# Designing a minibinder against Paenibacillus thioredoxin

Target, thioredoxin from Paenibacillus: MTLKEWSEQDLLAWTPATTEAVEPEFPENAAEGHLAHSEPRYIFFYTPLCGTCKVGERMLEVVQALNPRTAMGRCNINFSPLLARNWQIESVPCLVRWQQGAMDKKYRFDDVQELHRWMNVTTNG

Starting binder: SLEEAKARVKKVRKRIMAEMKRDEEELVEAYRAAGSEELKRKIRQARRDAASLRRQFVALLANL

Folding the sequences together gives this model.
């Protein structure tokens, strides 16, 4: 099962970069519709003909299987020029973690175990 | 539950491993058909990346 596809419009409505703050629900994603604002959301930016993106997505599918409540999706950056600029996405693959207004980006997908730890272990503090 | 998570991972792992095997077989065929050294280099890199992913998957599952 592949990651859920999120469009630029979906993400703009969800993030504080848009004035449309009244888009409260992702009905197709029960985990996101159930999450408090404190829960992280993960967006995997890719392009269709990117071999390293395909590898990264497969790593993420394993991580998603471990923690299916994780709010995670993928976004085609070719159709996302505002996000590429506003979120400063410099290359693909790129995994963005959005949590309580903080954004962290990960460009390296060298180790599935490290990826799992980065995504699913909340550092205390 | 943990048992449910293990079952989901096992299913996803089995699917991904089969896909990777198929992709690698296609890369072997593409290498044989390649008409330039530049294309052969790119295909060899893609094969190395695929092998690395298999090792990572095995390591991930062994630690879970």

All structures and changes in binding described here are computational predictions, and none is a laboratory measurement.

## Contacts along both helices

With the starting binder as the reference, what does Arg8Lys/Asp23Glu do? Binder Arg8 hydrogen-bonds to the backbone of target Ala65 and rests against Pro68, while binder Asp23 forms salt bridges with target Lys54 and Arg58.

Computed binding goes down, and the candidate cannot be placed reliably on the target. Both charges are preserved, so side-chain reach or geometry may matter, but neither change can be singled out.

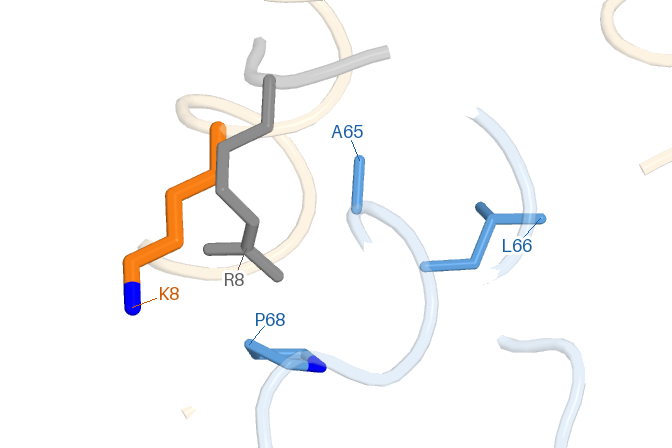
Arg8Lys beside target Ala65, Leu66 and Pro68, with the old side chain gray, the new one orange and target residues blue. In every panel, a dashed line is a polar contact in that particular model; the text goes by what most predictions agree on, which may be fewer bonds.

What follows from Ile16Asp/Phe57Leu? Binder Ile16 lies against target Arg58, and binder Phe57 against target Arg58, Met59 and Val62.

Computed binding goes down, leaving no dependable model of the complex. A charge in place of a hydrophobic contact could be responsible, as could the loss of the aromatic ring.

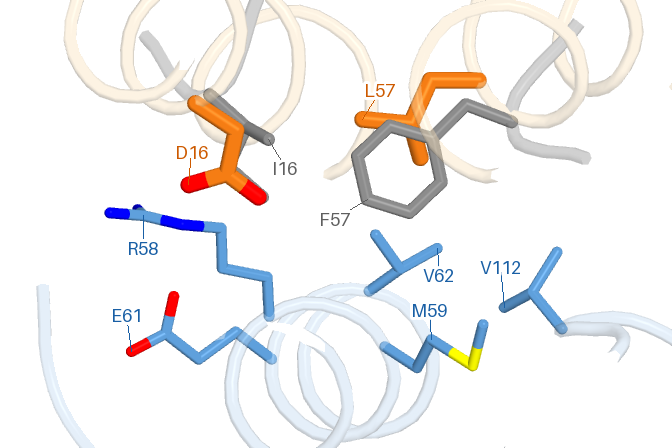
Ile16Asp/Phe57Leu with target Arg58, Met59, Glu61, Val62 and Val112.

Binder Gln56 hydrogen-bonds to the backbone of target Asp110 and Val112. How does Gln56Tyr fare?

Computed binding goes down here too, and the binder's placement is uncertain. A bulky, rigid tyrosine probably cannot reproduce the bonds made by glutamine's amide, which both donates and accepts hydrogen bonds.

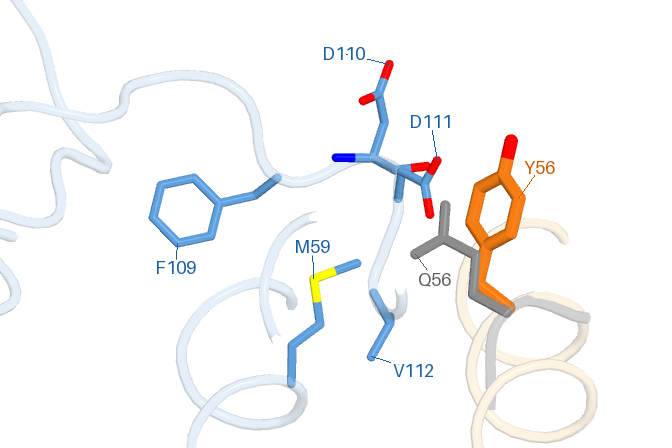
Gln56Tyr with target Met59 and Phe109 through Val112.

Neither Arg13 nor Glu25 of the binder keeps a consistent contact with the target. What happens with Arg13Val/Glu25Arg?

Computed binding goes up sharply, and this candidate becomes the reference. Binder Val13 settles against target Val62, while Arg25 finds no lasting partner. A small hydrophobic side chain plausibly suits that surface better than a long, charged one, although the paired changes leave the credit open.

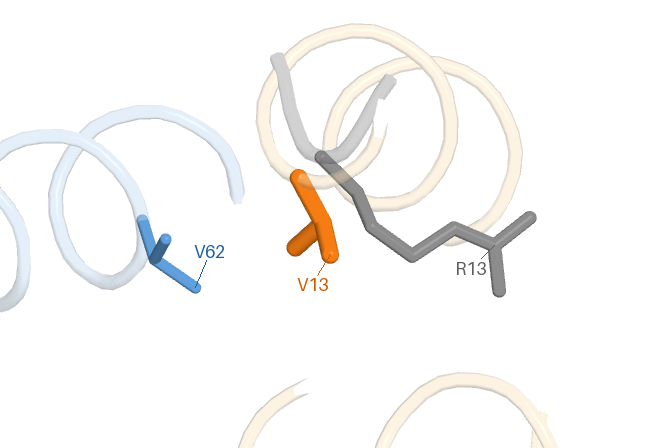
Arg13Val beside target Val62.

## The rim and the binder's outer surface

Binder Asp49 only grazes target Thr52 and Val55. What is the effect of Asp49Thr?

Computed binding stays about the same, so the change is not kept. Thr49 sits more closely against target Val55, but that small contact apparently adds little.

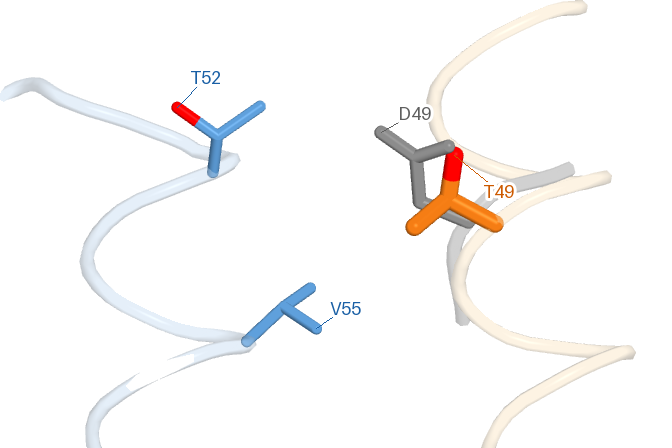
Asp49Thr with target Thr52 and Val55.

How does Glu19Asp/Leu60Tyr compare? In the reference, binder Glu19 forms a salt bridge with target Arg58, and binder Leu60 just brushes target Val62.

Computed binding holds roughly level, and the reference stands. The shorter Asp19 hardly reaches Arg58, while Tyr60 meets target Val62, Val112, Gln113 and His116, hydrogen-bonding to the histidine. Binder Ala5, Arg8 and Arg15 gain contacts with target Leu66, Ala65 and Met1, respectively. The gains may offset the lost bridge, or neither may matter much.

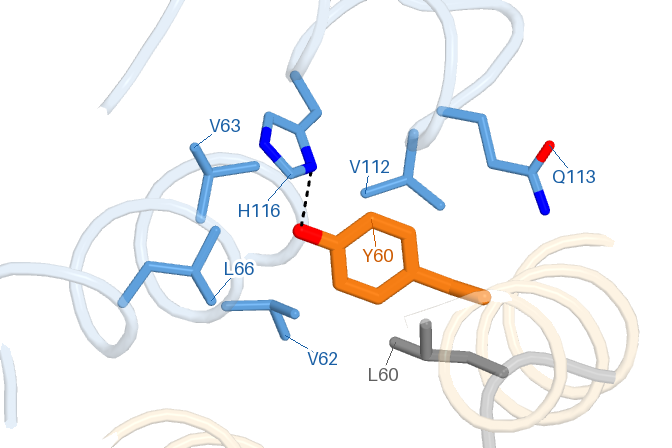
Leu60Tyr among target Val62, Leu66, Val112, Gln113 and His116.

Binder Ala34 has no regular partner on the target. What does Ala34Glu do?

Computed binding goes up, making this the new reference. Glu34 has no steady contact either. Elsewhere, binder Asp49, Phe57 and Leu60 gain contacts with target Val55, Val112 and Leu66, respectively, and binder Asp23 loses its bridge to target Lys54. The effect seems indirect, perhaps through overall charge or the setting of the helices.

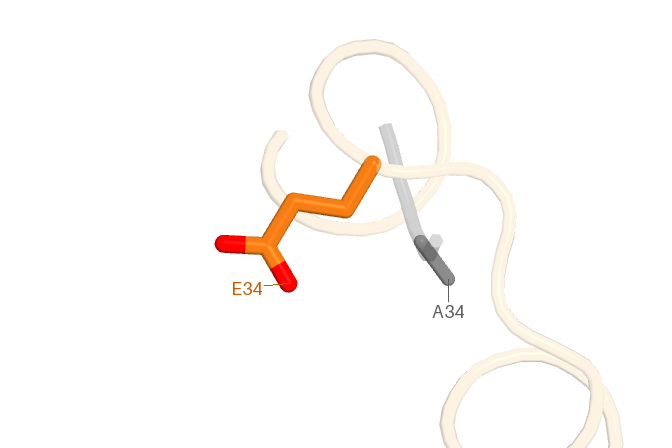
Ala34Glu, with the old binder overlaid on the new pose and no target residue near enough to draw.

Binder Arg15 forms a salt bridge with target Glu61, and binder Ala59 skims target Gln113. What comes of Arg15Asn/Ala59Ser?

There is little movement in computed binding, and neither change is kept. Asn15 loses hold of the target, Ser59 hydrogen-bonds to Gln113, and binder Phe57 picks up target Met59. The bridge appears dispensable, at least alongside these gains.

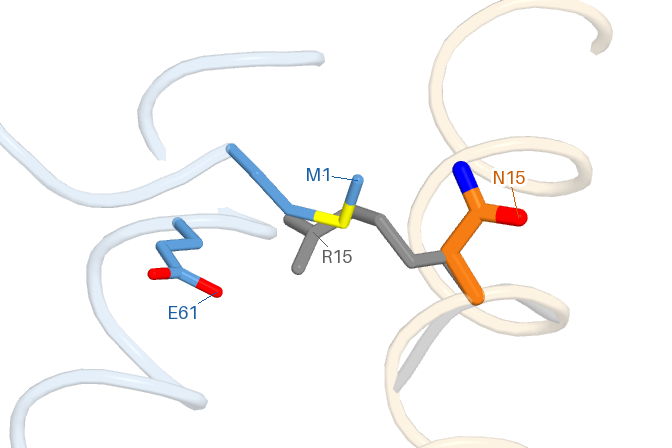
Arg15Asn with target Met1 and Glu61.

What about Ala59Val/Asn63Asp? Both binder positions face target Gln113, which Ala59 touches lightly and Asn63 holds by a hydrogen bond.

Computed binding is essentially unchanged, as is the reference. Val59 remains at the fringe and Asp63 keeps the hydrogen bond, probably because aspartate, like asparagine, can accept one from glutamine.

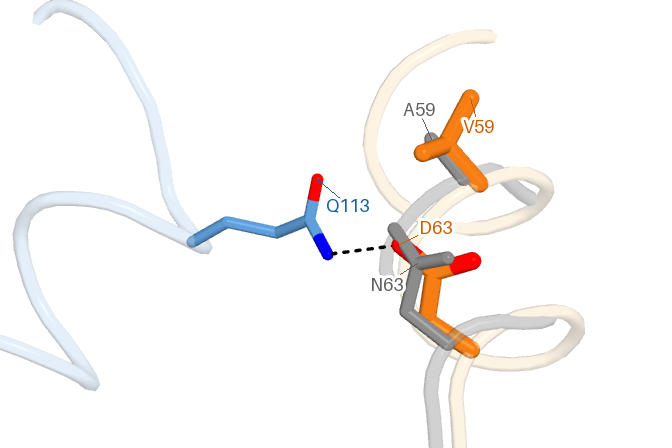
Ala59Val/Asn63Asp beside target Gln113.

## Along the target helix from Val55 to Leu66

Binder Val12 nestles against target Glu61, Val62 and Ala65, and the binder's terminal Leu64 touches target Leu66. How does Val12Phe/Leu64Trp fare?

Computed binding goes down steeply. Both rings retain the old partners, Phe12 adds target Met1, and binder Phe57 reaches target Met59. However, binder Arg8 loses its hydrogen bond to the backbone of target Leu66 and its contact with Pro68, and binder Arg15 loses its bridge to target Glu61. Extra bulk may push the binder's first helix out of place, though either change could contribute.

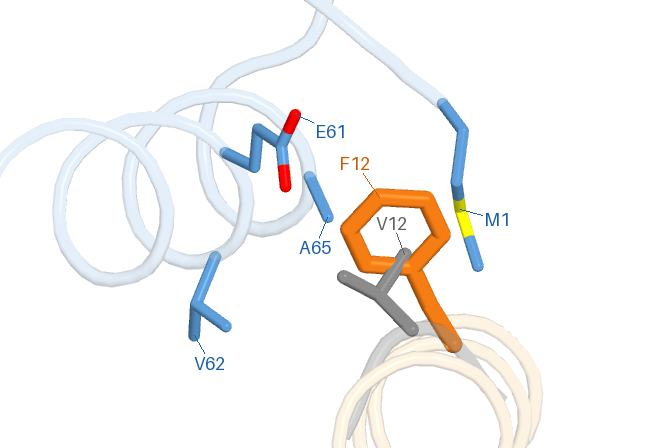
Val12Phe with target Met1, Glu61, Val62 and Ala65.

Binder Asp23 forms a salt bridge with target Arg58. What does Asp23Leu do?

Computed binding stays near that of the reference, which is retained. Leu23 makes no lasting contact, suggesting that the bridge contributes little, as is common for charge pairs exposed to water.

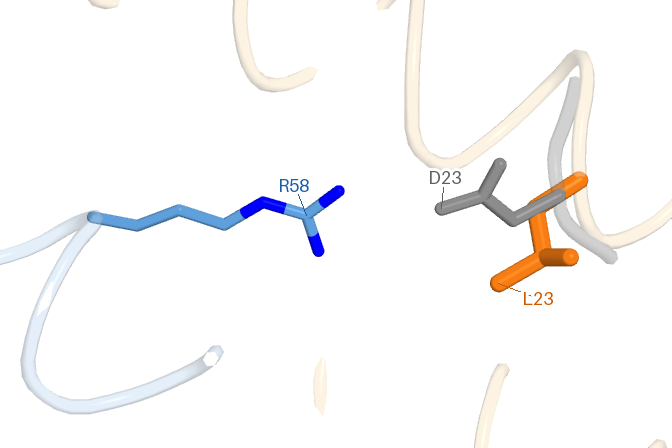
Asp23Leu near target Arg58.

Binder Asp49 now rests against target Val55. What happens with Asp49Trp?

The candidate roughly matches the reference in computed binding and is set aside. Trp49 spreads over target Gly51, Thr52 and Val55, so there seems to be room for a large ring but little reward for it.

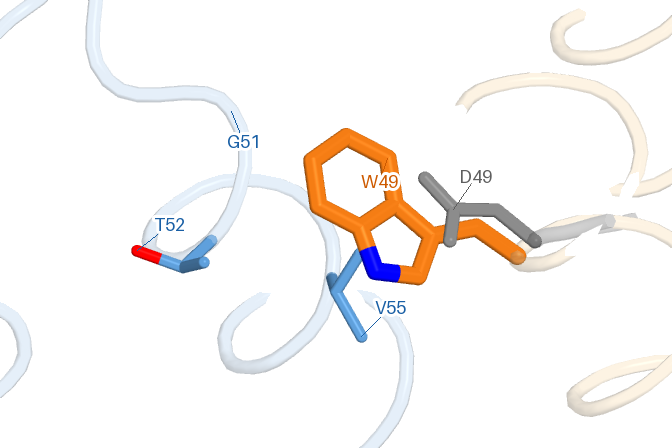
Asp49Trp with target Gly51, Thr52 and Val55.

How does Asp23Glu/Arg25Glu compare, given that binder Asp23 pairs with target Arg58 and binder Arg25 has no steady partner?

Computed binding is about level, and the reference stays. Glu23 bridges to both Lys54 and Arg58 of the target, while Glu25 remains unengaged. Restoring the original Glu25 without evident cost points toward Val13 as the source of the earlier gain, though Glu23 could mask a loss.

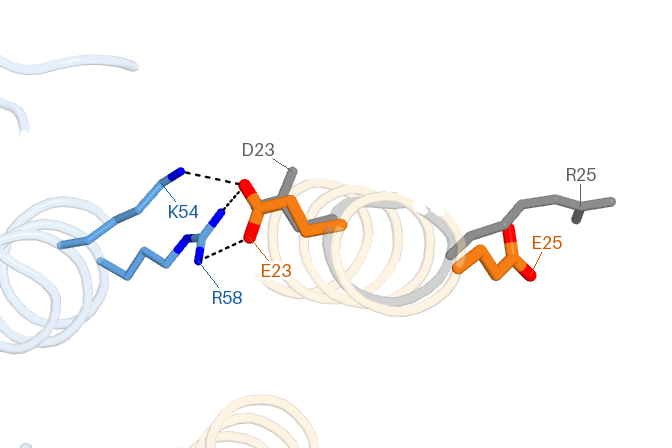
Asp23Glu/Arg25Glu with target Lys54 and Arg58.

In this reference, binder Glu19 only grazes target Arg58. What does Glu19Asp do alone?

Computed binding hardly shifts, and the change is dropped. Asp19 makes the same glancing contact, so side-chain length seems unimportant here.

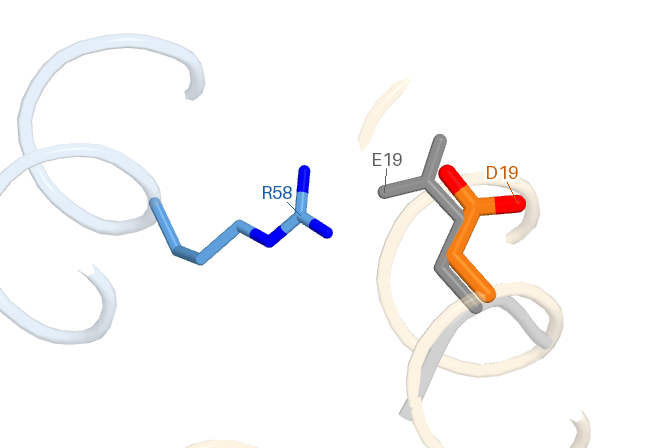
Glu19Asp near target Arg58.

What follows when Asp49Ala shortens the binder side chain that rests on target Val55?

Computed binding again stays about the same, and Asp49 is retained. Ala49 scarcely reaches Val55. With threonine, tryptophan and alanine all making little difference, this position probably carries little of the interface.

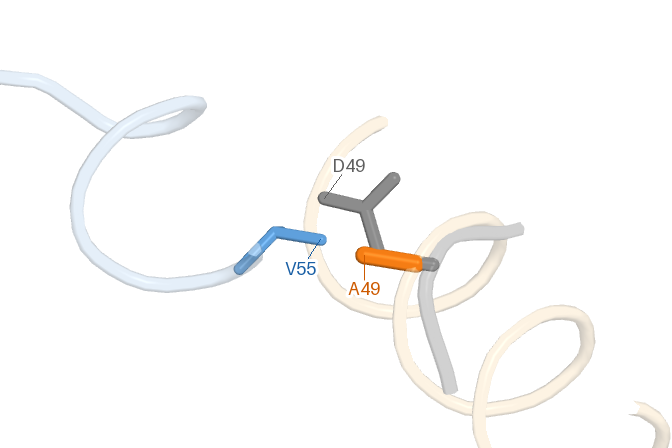
Asp49Ala beside target Val55.

Binder Ala5 brushes target Ala65 and Leu66, while binder Ala18 has no consistent contact. What is the effect of Ala5Lys/Ala18Glu?

No clear difference appears in computed binding, so the reference stands. Lys5 leans on Leu66, and Glu18 stays unengaged. Binder Phe57 gains target Met59, but binder Arg8 loses its hydrogen bond to the Leu66 backbone. These small shifts may cancel.

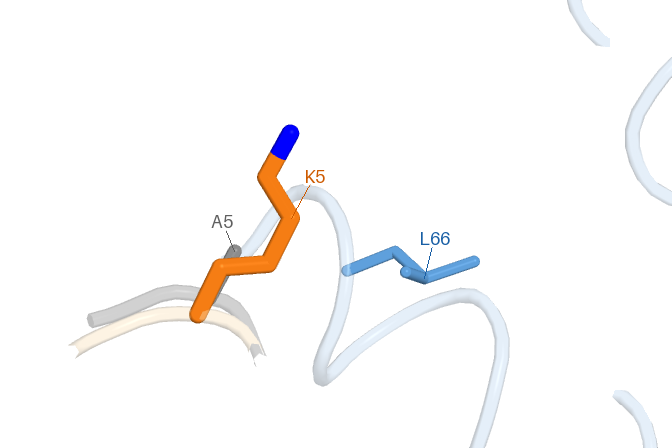
Ala5Lys beside target Leu66.

## Around target Val112 and Gln113

What comes of Phe57Trp/Leu60Tyr? Binder Phe57 contacts target Val62 and Val112, and binder Leu60 contacts target Leu66, Val112 and Gln113.

Computed binding holds about steady, and neither change is adopted. Trp57 adds target Met59, while Tyr60 adds target Val62 and a hydrogen bond to His116. Binder Ala5 gains target Leu66, and binder Arg8 gains target Ala65 and a bond to the Asn124 backbone. Meanwhile, binder Leu53, Gln56 and Asn63 lose their interactions with target Arg58, Asp111 and Gln113, respectively. The larger rings seem to fit by trading some contacts for others.

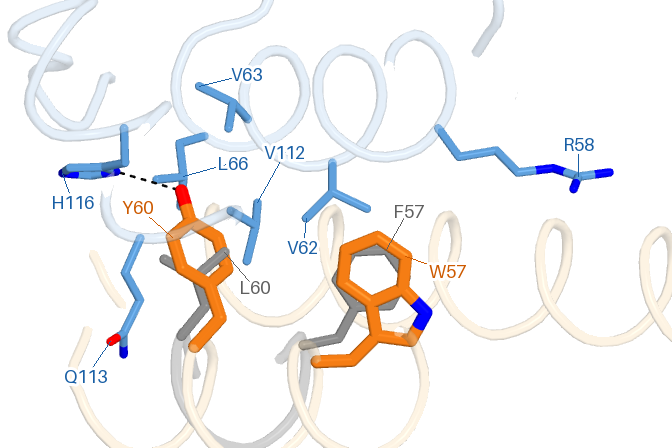
Phe57Trp/Leu60Tyr among target Arg58, Val62, Leu66, Val112, Gln113 and His116.

Binder Ala59 lies just within reach of target Gln113. What does Ala59Glu do?

Computed binding is much the same, leaving the reference in place. Glu59 also merely skims Gln113, consistent with a peripheral position that accepts varied side chains.

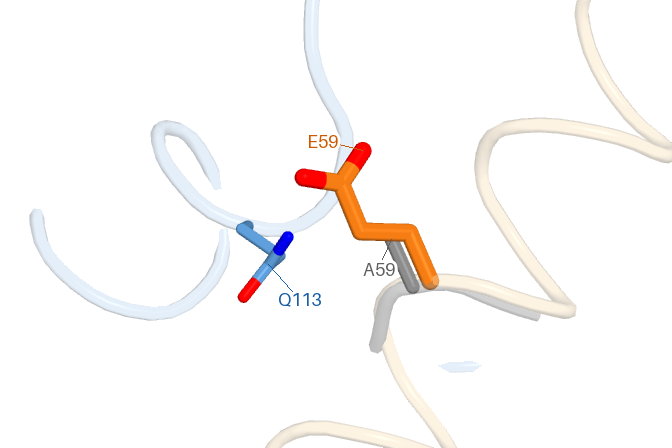
Ala59Glu near target Gln113.

How does Gln56Tyr/Phe57Met fare? Binder Gln56 hydrogen-bonds to the backbone of target Asp110 and Val112 and touches Asp111, while binder Phe57 sits against target Val62 and Val112.

Computed binding goes down by a large margin. Tyr56 touches Val112 without the backbone bonds, and Met57 keeps only Val62. Binder Leu53 loses target Val55, and binder Leu60 and Asn63 lose target Gln113, although binder Asp23 regains its bridge to target Lys54. Since Gln56Tyr alone also harms the starting binder, the missing backbone bonds are a likely cause, but Met57 may share the blame.

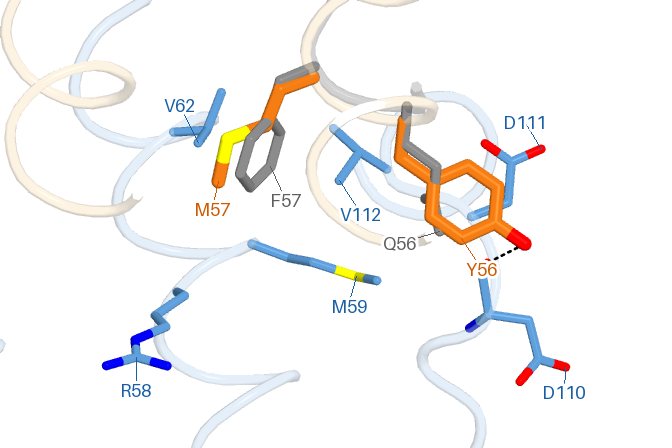
Gln56Tyr/Phe57Met with target Arg58, Met59, Val62 and Asp110 through Val112.

## The whole interface

The best design carries Arg13Val/Glu25Arg/Ala34Glu, with a confidently modelled interface and computed binding far above that of the start.

Its sequence: SLEEAKARVKKVVKRIMAEMKRDERELVEAYRAEGSEELKRKIRQARRDAASLRRQFVALLANL

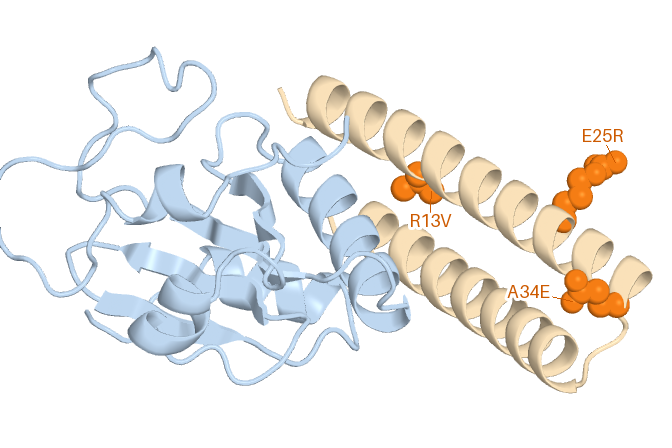
The final complex, with the target pale blue, the binder pale orange and the side chains that differ from the start as orange spheres.

The predictions favor a binder that covers the target's hydrophobic surface at Val55, Met59, Val62, Ala65, Leu66 and Val112. Small side chains at binder Val9 and Val12 share this work with larger ones at Leu53, Phe57, Leu60 and Leu64, while binder Ile16 and Met20 lie against target Arg58. Valine at binder position 13 and glutamate at 34 are worth keeping, although neither has a steady target contact in the final model.

Among polar contacts, the best-supported preference is binder Gln56, bonded to the backbone of target Asp110 and Val112. Binder Arg8, bonded to the backbone of target Ala65 and Leu66, may also help. The salt bridges from binder positions 15 and 23 look replaceable, and positions 19, 49 and 59 tolerate changes without benefit.

The predictions disfavor tyrosine at binder position 56, along with the pairs Val12Phe/Leu64Trp, Ile16Asp/Phe57Leu and Arg8Lys/Asp23Glu. Larger rings fit at positions 49, 57 and 60, but their added contacts do not raise computed binding in these candidates.